The starting design is a 93-residue helical minibinder that lays its second helix across a largely helical face of ribonuclease H. Structures and binding changes alike are computed here, not measured at the bench.

Target sequence: MIHSADIYTDGSCNTQNSLGAWVAIILSGEEKTVLSGKVQDTTHNRMELYAVIAGISHAARAFRSLRIYSDSQYVTGLMERREKLTAAGFITSKGTEMRNADLVKEFYALSEHIELTFIKVKAHQKKGVDVNFNIEADKLVRKIMREGI

Starting design: QRRSSSSDDEADEAALRRIMRRHANTNAEQQRGFLLFYVMMALLENSRSENRRAFRRRFRAAFRAYFRRLSPAERAVLLRLYRRRVARLRRAQ

Computed backbone of the complex, before any changes:
């Protein structure tokens, strides 16, 4: 593929009621697509991974090289752990299935066929001066969780 | 001739997003089903996969497990998207 897309993601979960939200903002040329959802009985890390998988899966219909803007160390750490987790069969040392194994397997399957580049998002970026789509994704995640839709 | 795949796909994809929004407050398993559908479509598009039977099995399993609460019209949207993609892949050979 000659063209690439940029994907800005966020995910979060209210630990008191286990209600989570995820957002993926996909930019390609002049087009902007916003994907979002609300999920019951979930976790913060699952929503972060959910957002990335949703964004990749949508953009991959048109683009085979994708840049992912996520500050989730959980998600970025999965890229480094691919060989180890695959060799272990996604089983913990206690003999049980690892957390989020279902989504981790899908993430690895996508990464096998689609070129993914994770772009570091600096946590100390000034707010209000440098508006970026990670801020937009964060605001939408918070809105979804507040409104309970 | 050209069944404007872009135009027909745009309509069905908009319908899919509306379906997902309508079902936004469903349980986690149904929400996983929508995500899995997106993943399967992306893999069909990008995989040089020789294992089309495996994709068909996953698609059918997802319908049995995750889409029971969708209406027949809603399920038809997902089926049209899938069938059109498969048809395009066969023509590209």
């Amino acid at each position: 593929m000659i063209h690439s897309a940029d994907i800005y993601t966020d995910g979060s979960c209210n630990t008191q009621n286990s209600l989570g939200a995820w957002v993926a903002i996909i930019l390609s040329g002049e087009e902007k697509t916003v994907l979002s959802g609300k999920v019951q009985d979930t976790t913060h890390n699952r929503m972060e991974l959910y957002a990335v998988i949703a964004g990749i899966s949508h953009a991959a219909r048109a683009f085979r090289s994708l840049r992912i803007y996520s500050d989730s160390q959980y998600v970025t750490g999965l890229m480094e752990r691919r060989e180890k987790l695959t060799a272990a069969g996604f089983i913990t040392s206690k003999g049980t299935e690892m957390r989020n194994a279902d989504l981790v397997k899908e993430f690895y399957a996508l990464s096998e066929h689609i070129e993914l580049t994770f772009i570091k998002v600096k946590a100390h970026q000034k707010k209000g001066v440098d508006v970026n789509f990670n801020i937009e994704a964060d605001k939408l995640v918070r809105k979804i969780m507040r409104e309970g839709i | 001739q050209r069944r404007s795949s872009s135009s027909d796909d745009e309509a069905d994809e908009a319908a899919l997003r509306r379906i997902m929004r309508r079902h936004a407050n469903t349980n986690a398993e149904q929400q996983r089903g929508f995500l899995l559908f997106y993943v399967m479509m992306a893999l069909l598009e990008n995989s040089r996969s020789e294992n089309r039977r495996a994709f068909r099995r996953r698609f059918r399993a997802a319908f049995r497990a995750y889409f029971r609460r969708l209406s027949p019209a809603e399920r038809a949207v997902l089926l049209r998207l899938y069938r059109r993609r498969v048809a395009r892949l066969r023509r590209a050979q």

Along helix 2, the binder's L35 rests on target Y50, I53 and A54, its V39 on E106 and L110, its A42 on S57, and its L43 on A109 and L110. Polar residues flank this stripe. At one end, binder Q31 meets target V39 and Y50, and binder R32 pairs with target D102. At the other, binder N46 hydrogen-bonds to the backbone of target A60, and binder S47 leans on target H113. The neighbouring helices add salt bridges, from binder E13 to target R61 and from binder R58 to target E106.

Each step makes one mutation in the incumbent, the best binder design so far, and is judged against it.

## Step 1: V39Y

V39Y makes predicted binding much weaker. The valine sits mid-interface against target E106 and L110, and with tyrosine there the binder can no longer be placed reliably. Probably the ring is too large to fit between the helices. The valine stays.

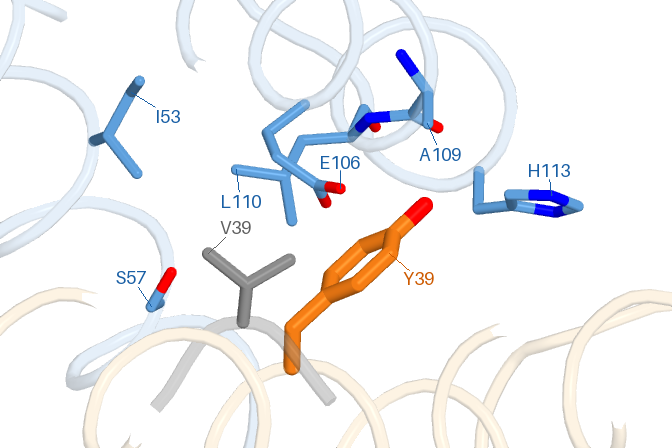
V39Y, with the old side chain in gray, the new one in orange, and target residues including I53, E106 and L110 in blue. Dashes in these pictures mark polar contacts in a single prediction; only those that persist from model to model count as bonds in the text.

## Step 2: V39L

V39L yields a binder expected to hold the target far more loosely. Again there is no trustworthy placement from which to read new contacts. Leucine adds just one carbon and moves the branch point outward, so the space beside target E106 and L110 seems to demand a compact shape as well as hydrophobicity.

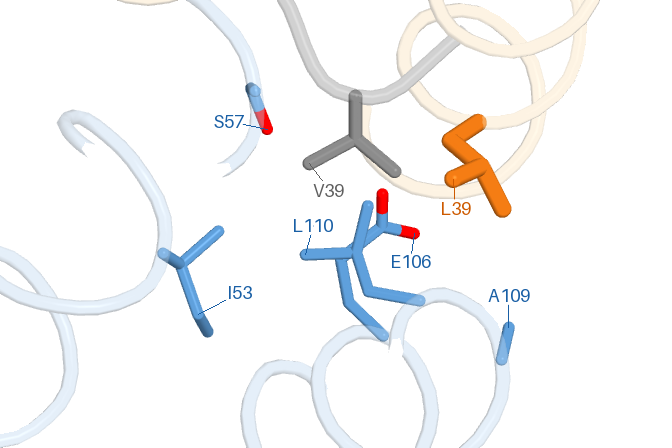
V39L among target I53, S57, E106, A109 and L110.

## Step 3: Y38M

What Y38M does to modelled binding is improve it. The tyrosine only grazes target L35, S57 and H58, whereas methionine settles against target R61, perhaps because a flexible chain can follow the arginine's aliphatic stem. Elsewhere, binder Q31 gains a hydrogen bond to the backbone of target K38, and binder N25 loses its bond to the backbone of target I149. The Y38M design becomes the incumbent.

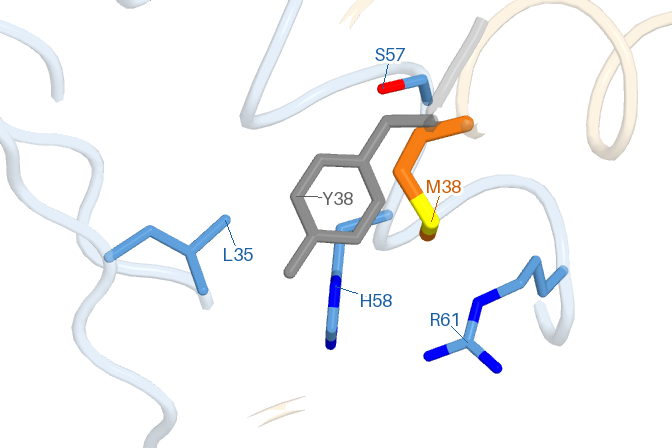
Y38M beside target L35, S57, H58 and R61.

## Step 4: T26G

T26G leaves computed binding essentially unchanged. This loop threonine merely brushes target K38, and glycine makes no lasting contact. Target E106 loses binder L36 and R58 but gains a salt bridge to binder R32, changes that may offset one another. The mutation is not kept.

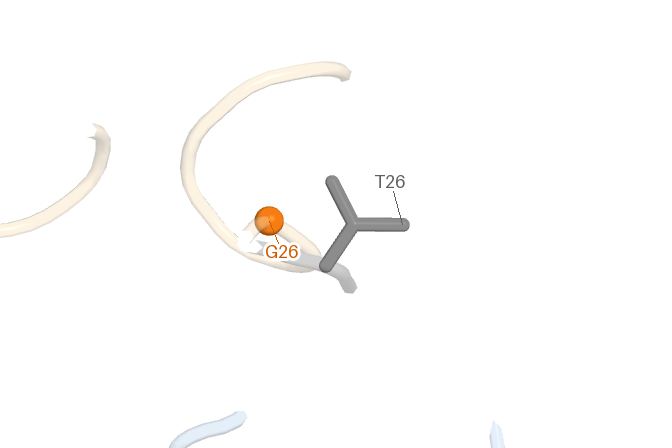
T26G, with no target residue near enough to draw.

## Step 5: S47L

Relative to the incumbent, S47L weakens the predicted association. Serine, in the loop after helix 2, lies against target H113, while the larger leucine hardly engages it. Binder L43 also loses H113, and binder N46 loses target A60 and I114. The extra bulk appears to unsettle this whole end of the helix.

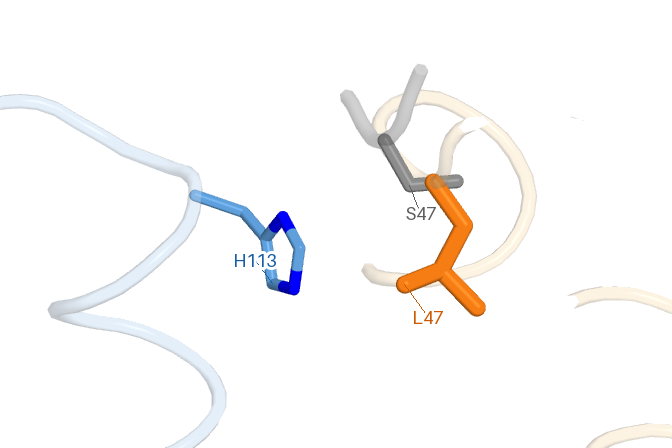
S47L next to target H113.

## Step 6: Q31W

Set against the incumbent, Q31W comes out far worse in the prediction. The glutamine, early in helix 2, hydrogen-bonds to the backbone of target K38 and, through its own backbone, to target Y50. Tryptophan exchanges those bonds for packing against target W22, G37 and Y50, and the added surface apparently cannot repay the loss.

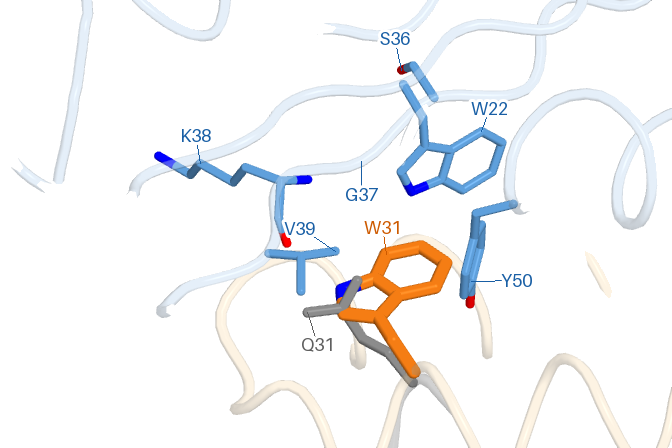
Q31W with target W22, G37, K38 and Y50 around it.

## Step 7: Q31E

Q31E makes modelled binding much weaker. Glutamate lies against target V39 and Y50 and hydrogen-bonds to Y50, but the bond to the target K38 backbone is gone, as is the distant contact of binder S47 with target H113. Since the shape scarcely changes, the likely cause is chemical: unlike an amide, a carboxylate cannot donate a hydrogen bond, and it is costly to bury.

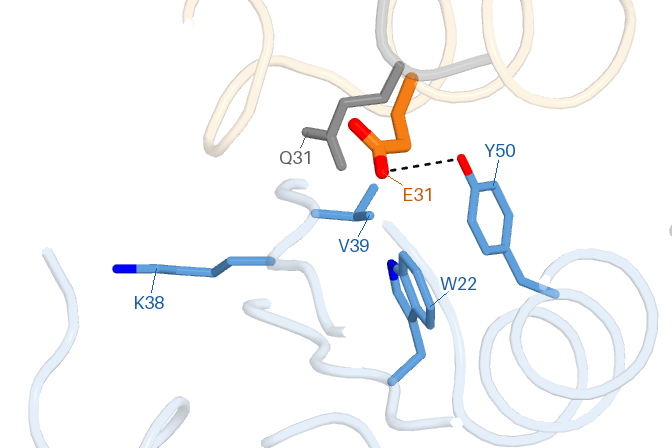
Q31E near target W22, K38, V39 and Y50.

## Step 8: L43Y

L43Y, applied to the incumbent, is predicted to yield a far looser binder. The leucine, late in helix 2, nestles among target A109, L110 and H113. With tyrosine the docking becomes uncertain, which suggests that this patch cannot accommodate a long, rigid ring with a polar tip.

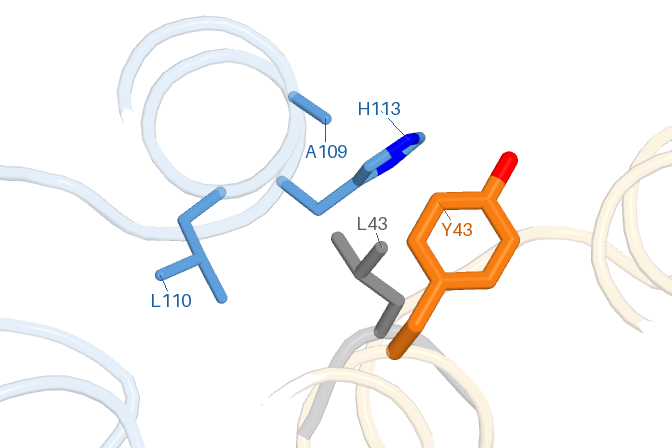
L43Y facing target A109, L110 and H113.

## Step 9: N51E

The effect of N51E on computed binding is to improve it. From helix 3, asparagine only just reaches target H113. Glutamate, one carbon longer, both lies against the histidine and hydrogen-bonds to it, which plausibly explains the gain. Target E106 also switches its salt bridge from binder R58 to R32, though the same switch came without benefit in step 4. N51E joins Y38M in the incumbent.

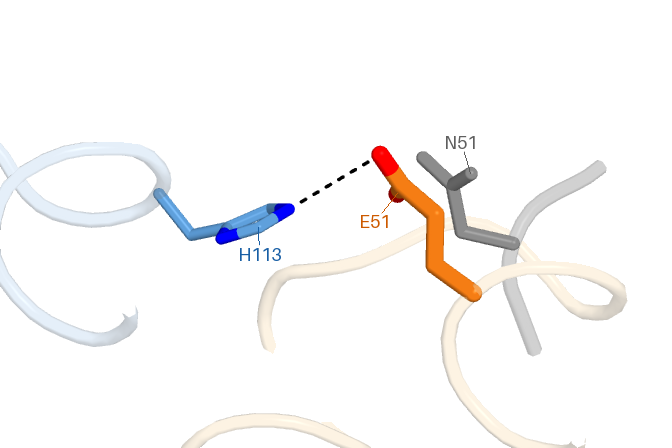
N51E alongside target H113.

## Step 10: R21Q

R21Q leaves predicted binding about where it was. Neither side chain at this helix 1 position keeps a contact with the target, so removing the charge presumably has little to disturb. The incumbent retains its arginine.

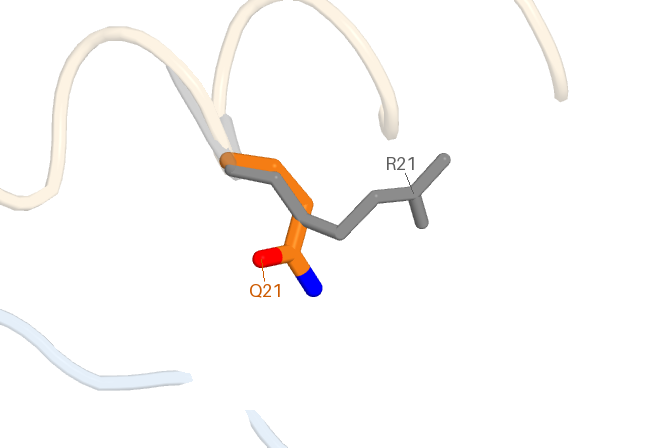
R21Q, with no target residue within drawing distance.

## Step 11: Q31N

Compared with the incumbent, Q31N greatly weakens the modelled association. Asparagine touches target Y50 and keeps its backbone hydrogen bond to that residue, but the bond to target K38 disappears and the binder shifts on the target. The amide is the same but sits on a shorter stem, so reach seems to matter along with chemistry.

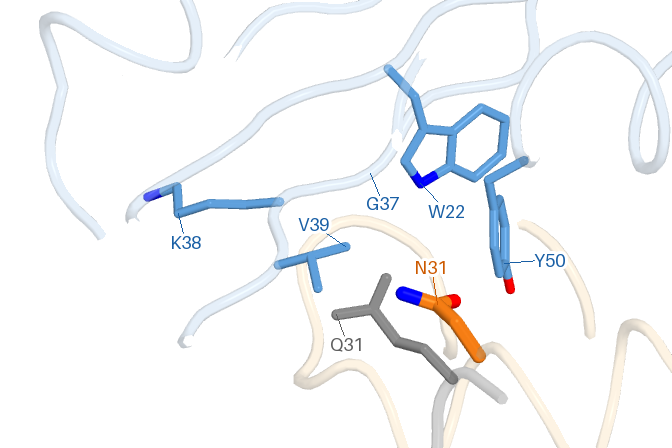
Q31N amid target W22, G37, K38, V39 and Y50.

## Step 12: E45F

Measured against the incumbent in the prediction, E45F fares worse. Both side chains lie against target R61 near the end of helix 2, and the backbone of binder R32 even gains a hydrogen bond to target Y50. The contacts do not explain the drop, although losing a negative charge near target R61 and R64 could contribute.

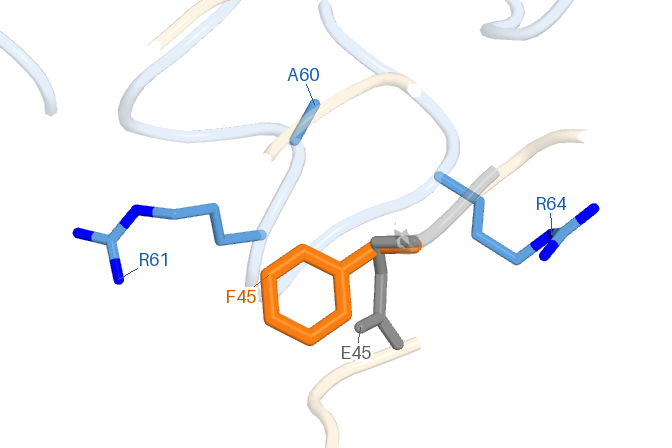
E45F by target A60, R61 and R64.

## Step 13: L35M

L35M is expected to make binding much weaker. Binder L35 fits against target Y50, I53 and A54, and the methionine variant finds no dependable docking arrangement. The two side chains are similar in size, so this site probably relies on leucine's branched shape and lower flexibility.

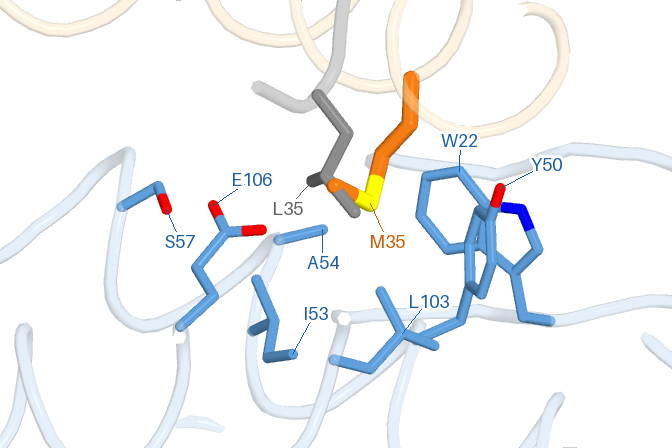
L35M surrounded by target residues including W22, Y50, I53 and A54.

## Step 14: M38W

M38W yields a binder computed to be far looser. Tryptophan keeps methionine's contact with target R61 and adds target S57 and H58, so the contacts alone give no reason for the loss. With tyrosine also ranking below methionine, I infer that a rigid aromatic ring suits this position less well than a slim, flexible chain.

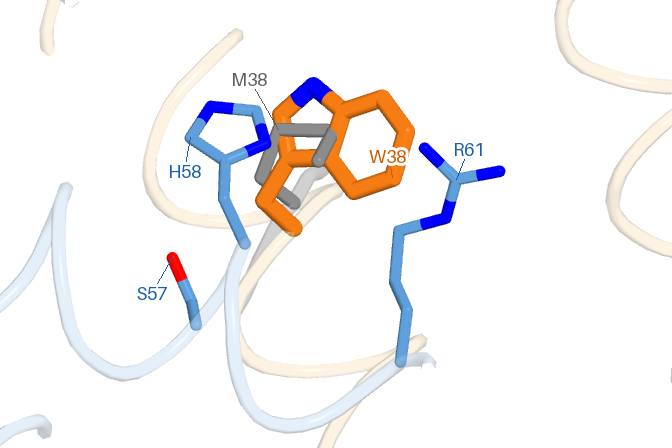
M38W against target S57, H58 and R61.

## Step 15: S47P

What S47P does to predicted binding is reduce it. Proline gives up the serine's contact with target H113 and, as with leucine, binder L43 loses H113 while binder N46 loses target A60 and I114. Binder E51 also ends up near the like-charged target E112. New contacts from binder M20 to target H58 and binder R32 to target Y50 evidently do not compensate. This loop seems to need a small residue that leaves its backbone free.

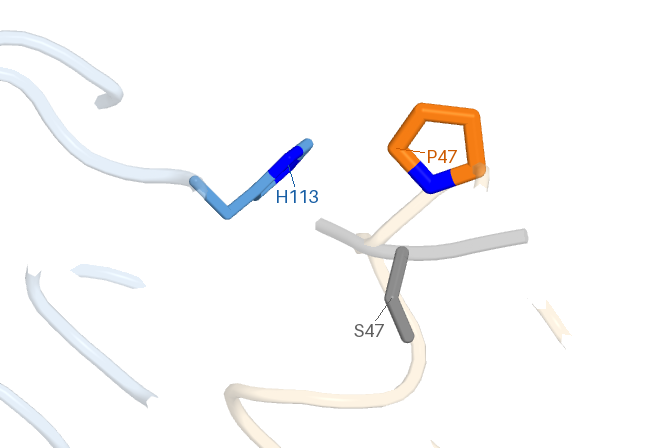
S47P close to target H113.

## Step 16: R32A

R32A weakens modelled binding to the target. Although it sits near the positive target R46, this helix 2 arginine forms salt bridges with target D102 and E106 and rests on L103. Alanine only skims them. Binder M38 loses target R61, while binder Q31 gains packing with target Y50, and binder F59 with target K105 and E106. On balance, the arginine's contacts appear to outweigh the nearby repulsion.

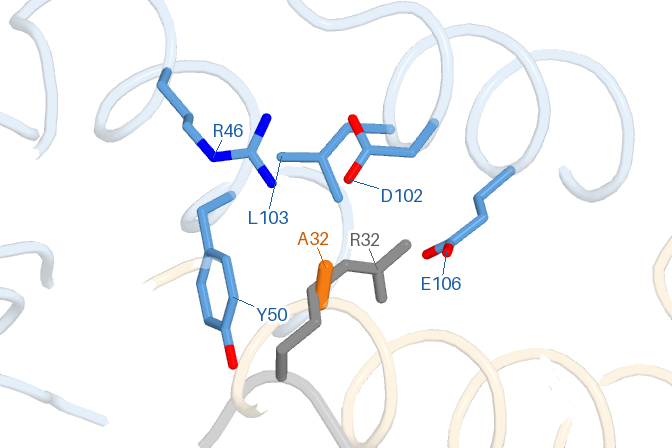
R32A opposite target R46, Y50, D102, L103 and E106.

## Step 17: R58A

Relative to the incumbent, R58A does not appreciably alter the predicted association. This helix 3 arginine has lacked its salt bridge to target E106 since step 9 and now only brushes target K105, so there is probably little to lose. Alanine makes no stable contact, and binder S47 slips off target H113 without evident cost. The incumbent stands.

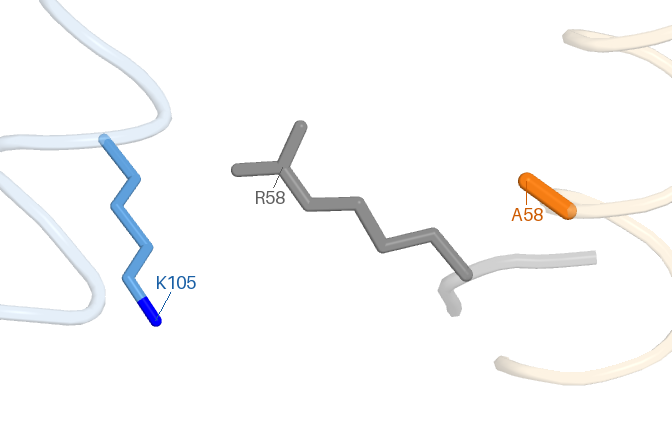
R58A near target K105.

## The final design

The best design carries Y38M and N51E. It is predicted to bind far better than the starting design, and its interface is modelled with confidence.

Final sequence: QRRSSSSDDEADEAALRRIMRRHANTNAEQQRGFLLFMVMMALLENSRSEERRAFRRRFRAAFRAYFRRLSPAERAVLLRLYRRRVARLRRAQ

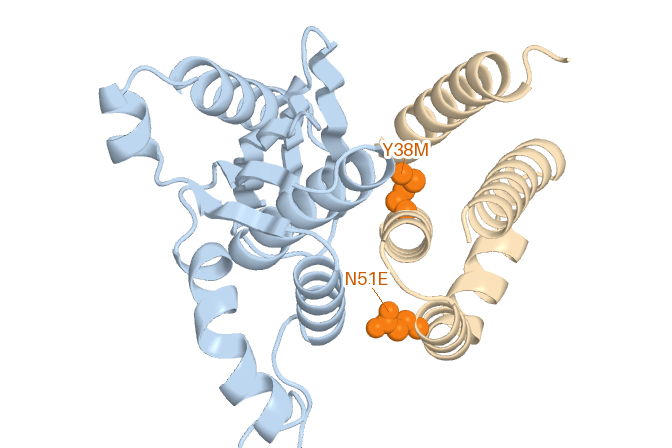
The whole final complex, with the target in pale blue, the binder in pale orange, and the side chains introduced by Y38M and N51E as orange spheres.

## What this target wants

The predictions favor a helix with a closely fitted aliphatic stripe: leucine at binder position 35 against target Y50, I53 and A54, valine at 39 against target E106 and L110, and leucine at 43 against target A109, L110 and H113. Every replacement tried there is heavily penalized, even the conservative V39L and L35M.

Around that stripe, they favor polar side chains with particular reach: glutamine at binder position 31 for the backbone of target K38, arginine at 32 for target D102 and E106, and a small serine at 47, which seems to keep binder L43 and N46 seated. Beside target R61, flexible methionine is preferred at 38 and glutamate at 45, while glutamate at 51 engages target H113.

Both predicted gains come from rim positions that start with only a glancing contact, whereas the mutations tried at binder positions 21, 26 and 58 make little difference. The predictions argue against aromatic rings at binder positions 31, 38, 39, 43 and 45, an acidic or shortened side chain at 31, truncation at 32, and leucine or proline at 47.